# Reading the interface between a minibinder and a phage tail assembly protein

The surface this binder covers is formed by short helices and neighboring loops, with hydrophobic side chains lying among charged ones. It belongs to a phage tail assembly protein from Gammaproteobacteria, and the sequence shown may be just one domain. The binder is a 67-residue minibinder that meets it with two helices.

Target sequence: MENPNSATITLNVPIKTSDKPIGSFTMRKPSAGELRGVKLFDMMQGDTAAYIEVLPRVTNPALTKGQAASLDLSDILQVMEKVGDWFAGKSESTPAA

Starting binder: NNSNTAGVLAVLARQRDRLRRARNNLIRELARESGEDREDILELIADLGEALKELEEEIEEVEEEAQ

Computed backbone of the complex, before any changes:
């Protein structure tokens, strides 16, 4: 059963590591404490710097800040859409392609 | 008439509505939270409130220019 506060992100561009590349990770809805030092409105406006700080806290496998900073644009957009859905509720009309 | 203005207002209003929903959801979460997380939730609510004030002022300015 899928946890509604958790999502699996399948990467279009795998993250290179010193071992096996990361092709997907799970991400959970950040708690308020996990957003400490980050403004939620920055994340909802698409500020990638905010995601670089938060993703290491909420991903499995846990991304480093460097790995989060290396995400392809198409993949960070997937992450941003999920975060927006968690905090603002789902969009009623069209999922972005 | 300003057809571009209508499009800009639609985009701004959509963002305003998203931020309002996020703030309202956090207020609900605060009502159910007990413990240390309350302070963190209050900070997020305040930050969204400031962002909303700025966005609502921008919408008002765009609406005034369209008249």

All structures here are computer models, and their effects on binding are calculated rather than measured.

At the start, the binder's first helix sets Leu19, Arg21, Ala22 and Asn25 against the target region around Met44, Phe87 and Ala88. Its second helix brings Asp40, Leu44, Leu48 and Ala51 to the target's Ala32, Leu35, Leu40 and Phe41. Mutations always refer to the binder, and each variant is built on, and compared with, the best design so far.

## 1. D40Q/D47F/A51V

This variant is predicted to impair binding. Originally, the binder's Asp40 rests against target Ala32, Asp47 grazes target Lys39, and Ala51 meets target Phe41. The mutations remove two negative charges and add bulk along the second helix, which may crowd the interface. The variant cannot be placed reliably on the target, however, so there are no new contacts to test that idea. The starting design stays.

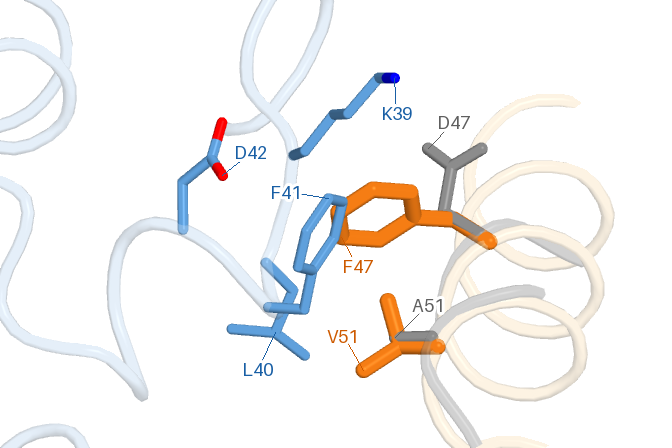
D47F and A51V are laid onto the earlier design's pose near target Lys39, Leu40, Phe41 and Asp42, with old side chains gray, new ones orange and target residues blue. Dashes in these pictures mark polar contacts in a single prediction; the discussion ignores those that don't recur across predictions.

## 2. A51G

A51G is predicted to improve binding greatly. The methyl group of binder Ala51 presses against target Phe41, whereas glycine only brushes the ring. Glycine usually costs a helix some stability, but here the extra room may let the second helix settle more comfortably around Phe41. This becomes the best design so far.

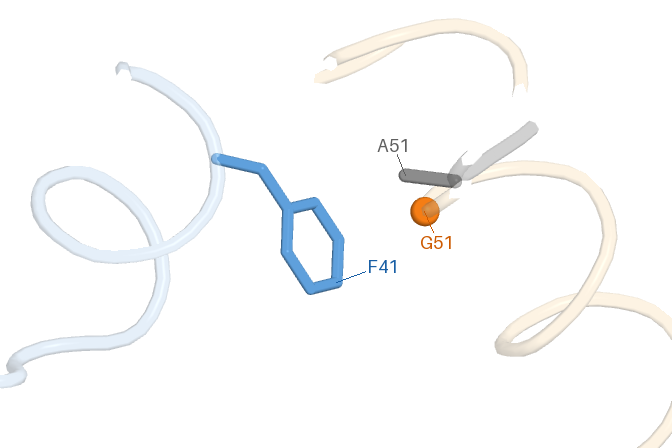
A51G is shown beside target Phe41.

## 3. A22M

Methionine at binder position 22 is predicted to impair binding. Ala22 sits against target Phe87 and Ala88, and the longer side chain also reaches target Leu40 and Met44. Meanwhile, binder Gln15 loses its hydrogen bond to the Met44 backbone. The added bulk may push the first helix out of position despite the extra hydrophobic contact. Alanine stays.

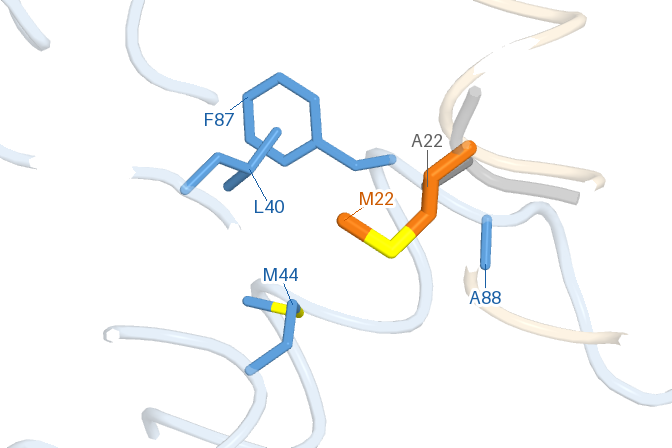
A22M is shown with target Leu40, Met44, Phe87 and Ala88.

## 4. E36Q

Predicted binding is essentially unchanged by E36Q. Binder Glu36 has no lasting contact with the target, while the neutral glutamine leans against target Arg36. Such a peripheral touch apparently adds little, and the mutation is not kept.

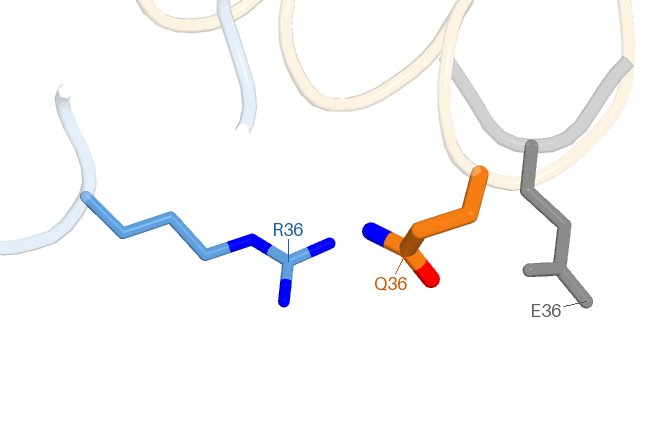
E36Q is shown next to target Arg36.

## 5. L19V/D40L/D47Y

Together, these mutations are predicted to impair binding severely. Binder Asp40 forms a salt bridge with target Arg36; leucine still touches Ala32 and Arg36 but cannot pair with the charge. Tyr47 lies against target Lys39 as Asp47 does, without the complementary charge. Val19 keeps target Phe41 but gives up Met44.

New contacts from binder Ala22 to Met44 and binder Leu55 to Phe41 do not compensate. Losing acids beside basic target residues is a plausible cause, though no mutation is isolated. The variant is dropped.

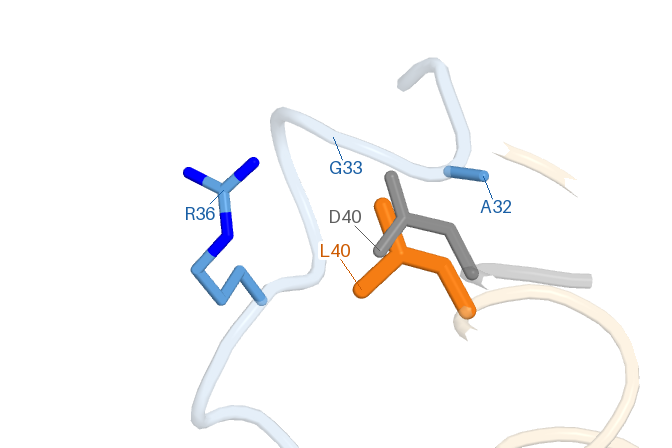
D40L is shown with target Ala32, Gly33 and Arg36.

## 6. Q15E

Q15E leaves predicted binding about where it was. Binder Gln15 hydrogen-bonds to target Gln45 and the Met44 backbone. Glutamate, which lacks the amide donor, only skims these residues, but binder Arg18 picks up a hydrogen bond to the Met44 backbone. That exchange may explain the even result. Gln15 is retained.

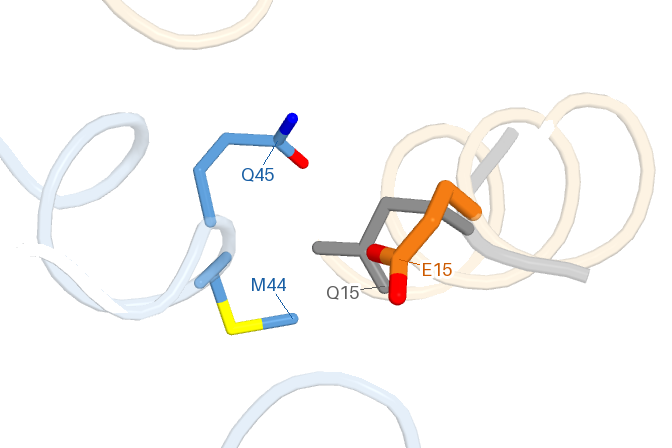
Q15E is shown near target Met44 and Gln45.

## 7. L44F/L52V

A large impairment of binding is predicted for L44F/L52V. Binder Leu44 nestles against target Ala32 and Leu35, while Leu52 lies at the fringe of target Phe41. A rigid ring may not fit the leucine's space, and valine is less favorable in a helix. With no dependable model of the complex, both explanations remain guesses. Neither mutation is kept.

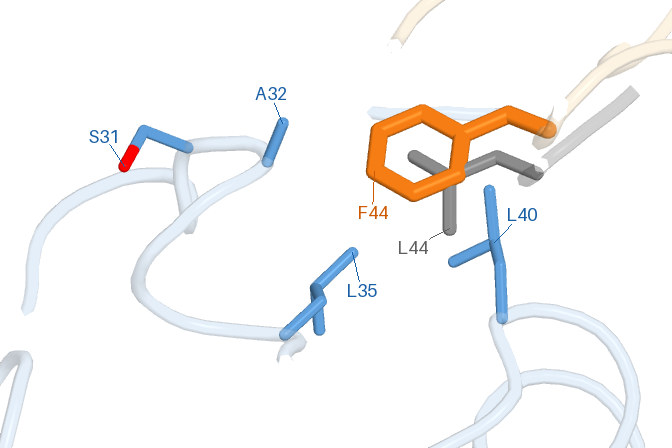
L44F is shown among target Ser31, Ala32, Leu35 and Leu40.

## 8. R14Y/L19T

This pair is predicted to improve binding. Binder position 14 makes no persistent target contact as either arginine or tyrosine. Leu19 touches target Phe41 and Met44, and the smaller threonine keeps only Phe41. Elsewhere, binder Arg18 comes to lie against Met44 and Leu55 against Phe41, while Gln15 loses its bond to the Met44 backbone.

The helices may be settling into a better fit, but the contacts do not show which mutation is responsible. Both enter the best design so far.

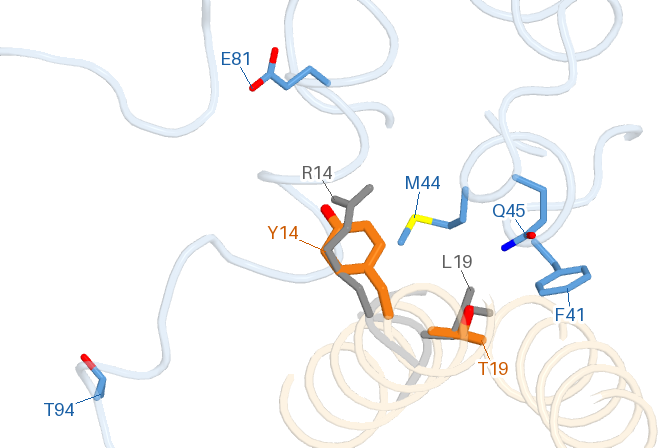
L19T and R14Y are shown with target Phe41, Met44, Gln45, Glu81 and Thr94.

## 9. Q15L/I41T

No appreciable change in binding is predicted here. Binder Leu15 trades glutamine's hydrogen bond to target Gln45 for nonpolar contact with Met44 and Gln45. Binder position 41 only grazes target Ala32, before and after. The binder's Arg18 leaves Met44 for a salt bridge with target Asp85, and its Glu29 pairs with target Lys29. Gains and losses seem to cancel, and the variant is set aside.

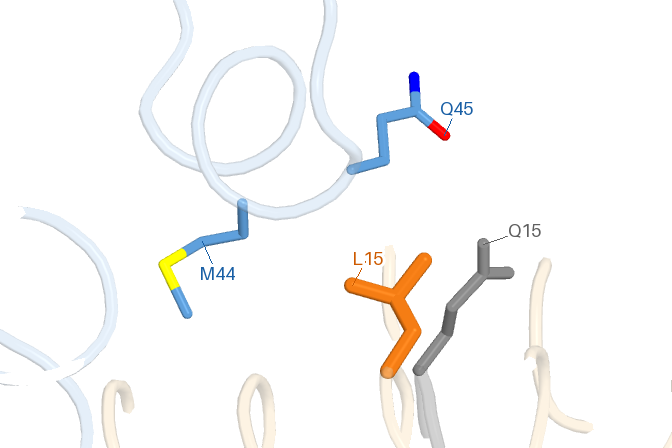
Q15L is shown beside target Met44 and Gln45.

## 10. R21K/E29K/D40S

The prediction for this combination is impaired binding. Binder Lys21 still touches target Ala88 but lacks arginine's hydrogen bond to its backbone. Ser40 gives up the salt bridge to target Arg36 and most of aspartate's contact around Ala32 and Gly33. Binder position 29 stays clear of the target.

Binder Arg18 shifts from target Met44 to Gly84, Asp85 and Ala88, but its new interactions apparently cannot offset the losses. The best design so far stands.

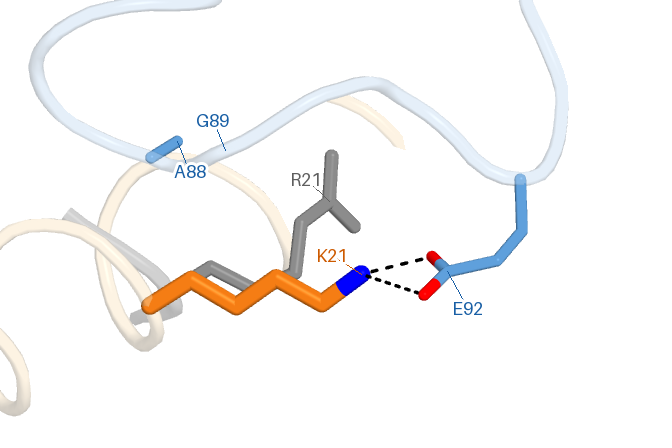
R21K is shown with target Ala88, Gly89 and Glu92.

## 11. D40K

On its own, D40K is predicted to impair binding. Binder Asp40 fits against target Ala32, Gly33 and Arg36 and forms a salt bridge with the arginine. Lysine retains only the Ala32 contact and brings a like charge near Arg36. This single mutation supports the inference that an acid suits the site, as variants 1, 5 and 10 suggest. Aspartate stays.

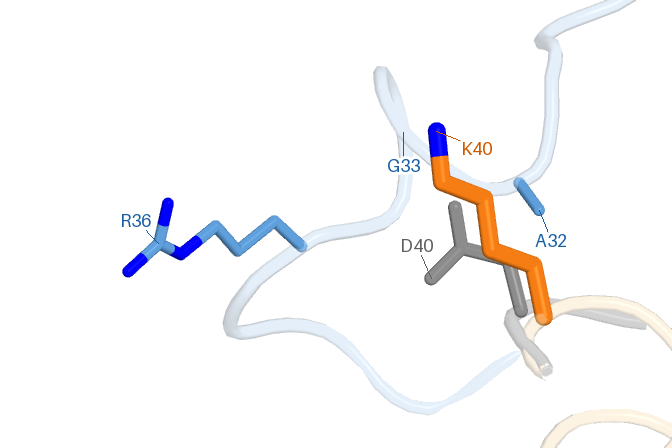
D40K is shown facing target Ala32, Gly33 and Arg36.

## 12. Q15L/D17R/E50N

These mutations are predicted to improve binding. Binder Leu15 again replaces a hydrogen bond to target Gln45 with nonpolar contact to Met44 and Gln45. Position 17 has no stable target contact either way, and Asn50 loses glutamate's faint touch on target Lys39. Binder Arg18 leaves Met44, forms a salt bridge with target Asp85, hydrogen-bonds to the Gly84 backbone and rests against Ala88.

Leucine may cover Met44 while Arg18 takes better-suited polar partners. Yet variant 9 shares Q15L without a gain, and variant 10 shows a similar Arg18 shift, so neither clearly explains the result. All three mutations join the best design so far.

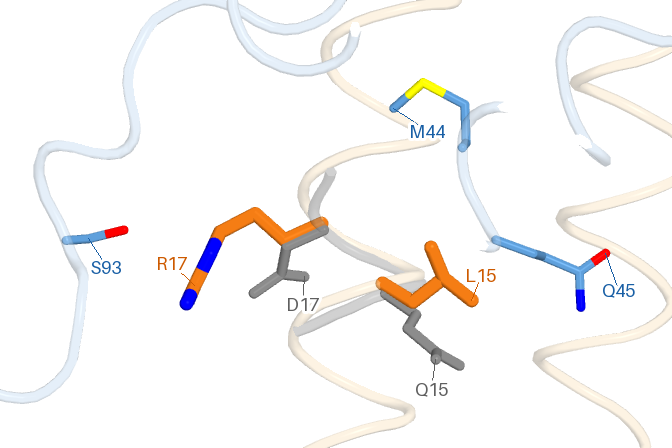
Q15L and D17R are shown with target Met44, Gln45 and Ser93.

## 13. R18E/T19V/G51E

Binding is predicted to be strongly impaired in this variant. Binder Glu18 keeps contact with target Ala88 but loses arginine's salt bridge to Asp85 and its hydrogen bonds to the Gly84 and Gly89 backbone. Binder Val19 and Ala22 gain contact with target Met44.

Binder Glu51 meets target Phe41 and pairs with Lys39, while binder Asp47 loses its Lys39 contact and its hydrogen bonds to the backbone of target Leu40 and Phe41. Charge reversal at 18 and crowding at 51 could each contribute. The variant is discarded.

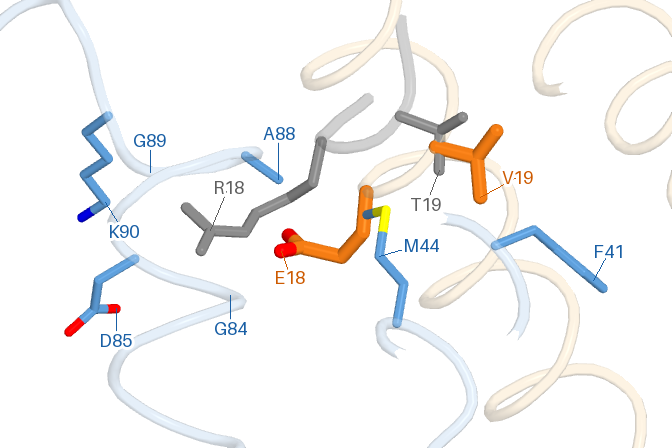
R18E and T19V are shown with target Phe41, Met44, Gly84, Asp85, Ala88, Gly89 and Lys90.

## 14. R18E/L55F

This pair, too, is predicted to impair binding sharply. The complex cannot be modelled with confidence, so only the earlier contacts offer clues. Binder Glu18 would put an acid near target Asp85, and Phe55 would add bulk where leucine already meets target Phe41. R18E is shared with variant 13, which makes it a suspect, although it is never tested alone. Both mutations are dropped.

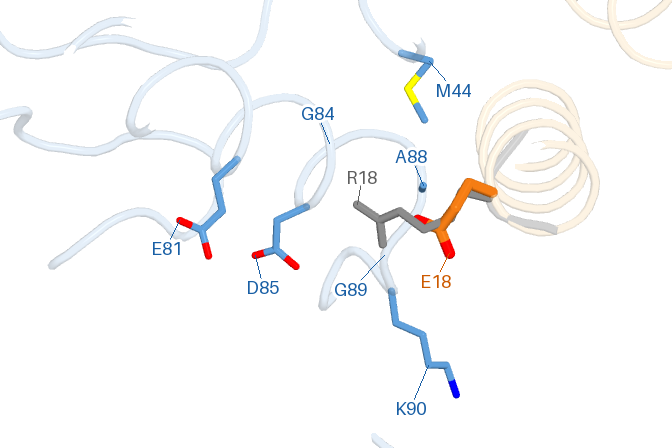
R18E is shown near target Met44, Glu81, Gly84, Asp85, Ala88, Gly89 and Lys90.

## 15. R21N/L44E/D47Q

R21N/L44E/D47Q is predicted to impair binding by a wide margin. Binder Asn21 preserves the contact with target Ala88. Glu44 abandons leucine's hydrophobic seat at target Ala32 and Leu35, instead touching target Leu40 and hydrogen-bonding to its backbone. Gln47 stays beside target Lys39 but loses aspartate's bonds to the Leu40 and Phe41 backbone.

Binder Leu15 also parts from target Met44 and Gln45, suggesting a disturbance that reaches the other helix. Nothing is carried forward.

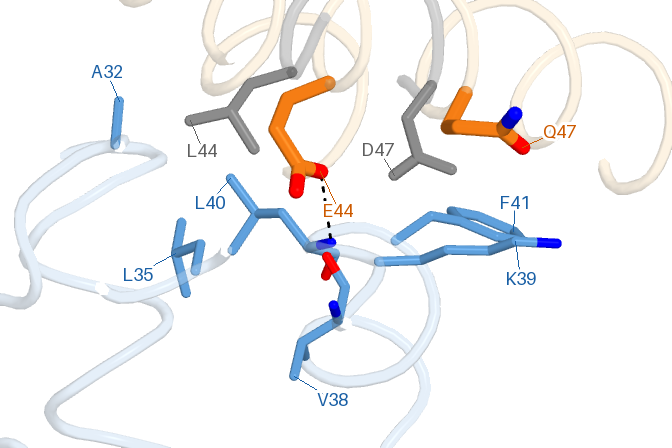
L44E and D47Q are shown with target Ala32, Leu35, Val38, Lys39, Leu40 and Phe41.

## 16. L44F/L48A

For L44F/L48A, the prediction is greatly impaired binding. Binder Leu44 covers target Ala32 and Leu35, and Leu48 covers target Leu40 and Phe41. Enlarging one while shrinking the other may create a clash beside a cavity, though no reliable placement emerges to confirm this. The leucines stay.

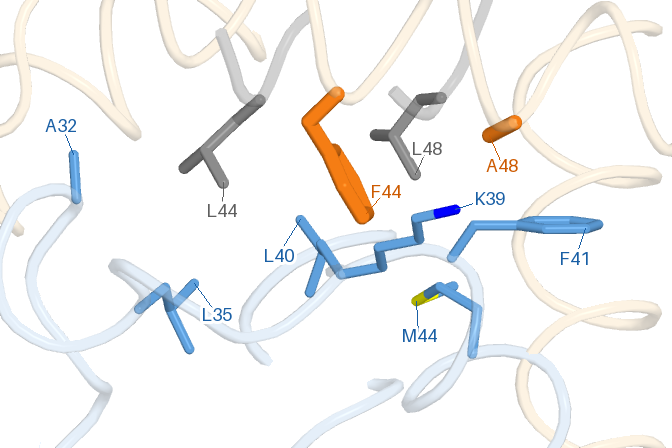
L44F and L48A are laid onto the earlier design's pose near target Ala32, Leu35, Lys39, Leu40, Phe41 and Met44.

## 17. R17S/A22V/I41L

This variant is predicted to impair binding. Binder position 17 remains out of contact. Val22 adds target Met44 to alanine's partners, Phe87 and Ala88, and binder Leu41 meets target Ala32 more fully than isoleucine does. Binder Leu44 also reaches target Leu40, but Arg18 loses its hydrogen bond to the target's Gly89 backbone. As in variant 3, bulk at position 22 may displace the first helix, although here it is not isolated. The mutations are not kept.

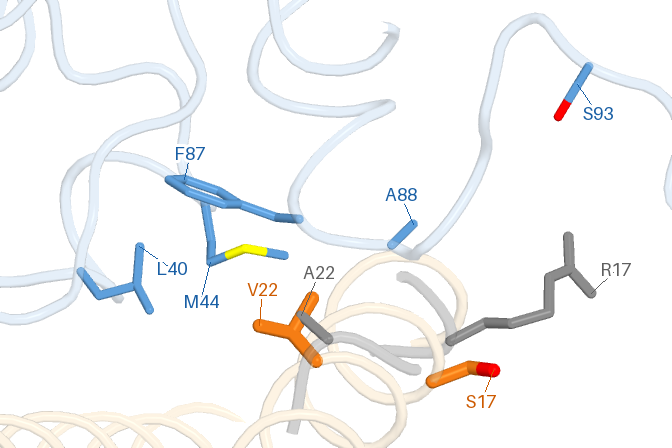
A22V and R17S are shown with target Leu40, Met44, Phe87, Ala88 and Ser93.

## The final design

The best design overall is variant 12, which carries R14Y/Q15L/D17R/L19T/E50N/A51G. It is predicted to bind far better than the starting design, and its interface is modelled with confidence.

Final binder: NNSNTAGVLAVLAYLRRRTRRARNNLIRELARESGEDREDILELIADLGNGLKELEEEIEEVEEEAQ

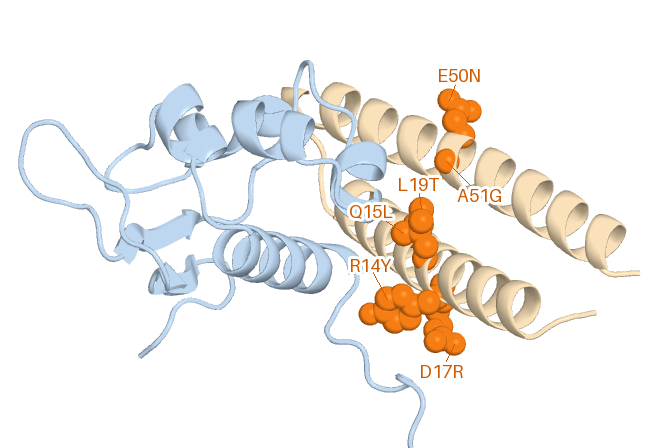
The whole final complex is shown with the target pale blue, the binder pale orange and the side chains that differ from the start as orange spheres.

## What this target wants from a binder

On the binder's second helix, the predictions favor leucines at 44, 48 and 55 to cover the target's Ala32, Leu35, Leu40 and Phe41, with glycine at 51 leaving room beside the ring. They favor aspartates at 40, for target Arg36, and at 47, for target Lys39 and the adjoining backbone.

On the first helix, they favor Arg18 facing target Asp85 and nearby backbone carbonyls, and a small Ala22 against target Phe87 and Ala88. Binder Arg21 and Asn25 also hold that region. Binder Leu15 at target Met44 and Thr19 at target Phe41 fit the best model, though their separate benefits are unproven.

The predictions discourage bulk at binder positions 22 and 51, a positive charge at 40, an acid at 18, and aromatic or charged replacements for Leu44. The evidence is most direct at 22, 40 and 51, where single mutations isolate the effect. Throughout, they favor matching size and charge to each site over simply adding contact.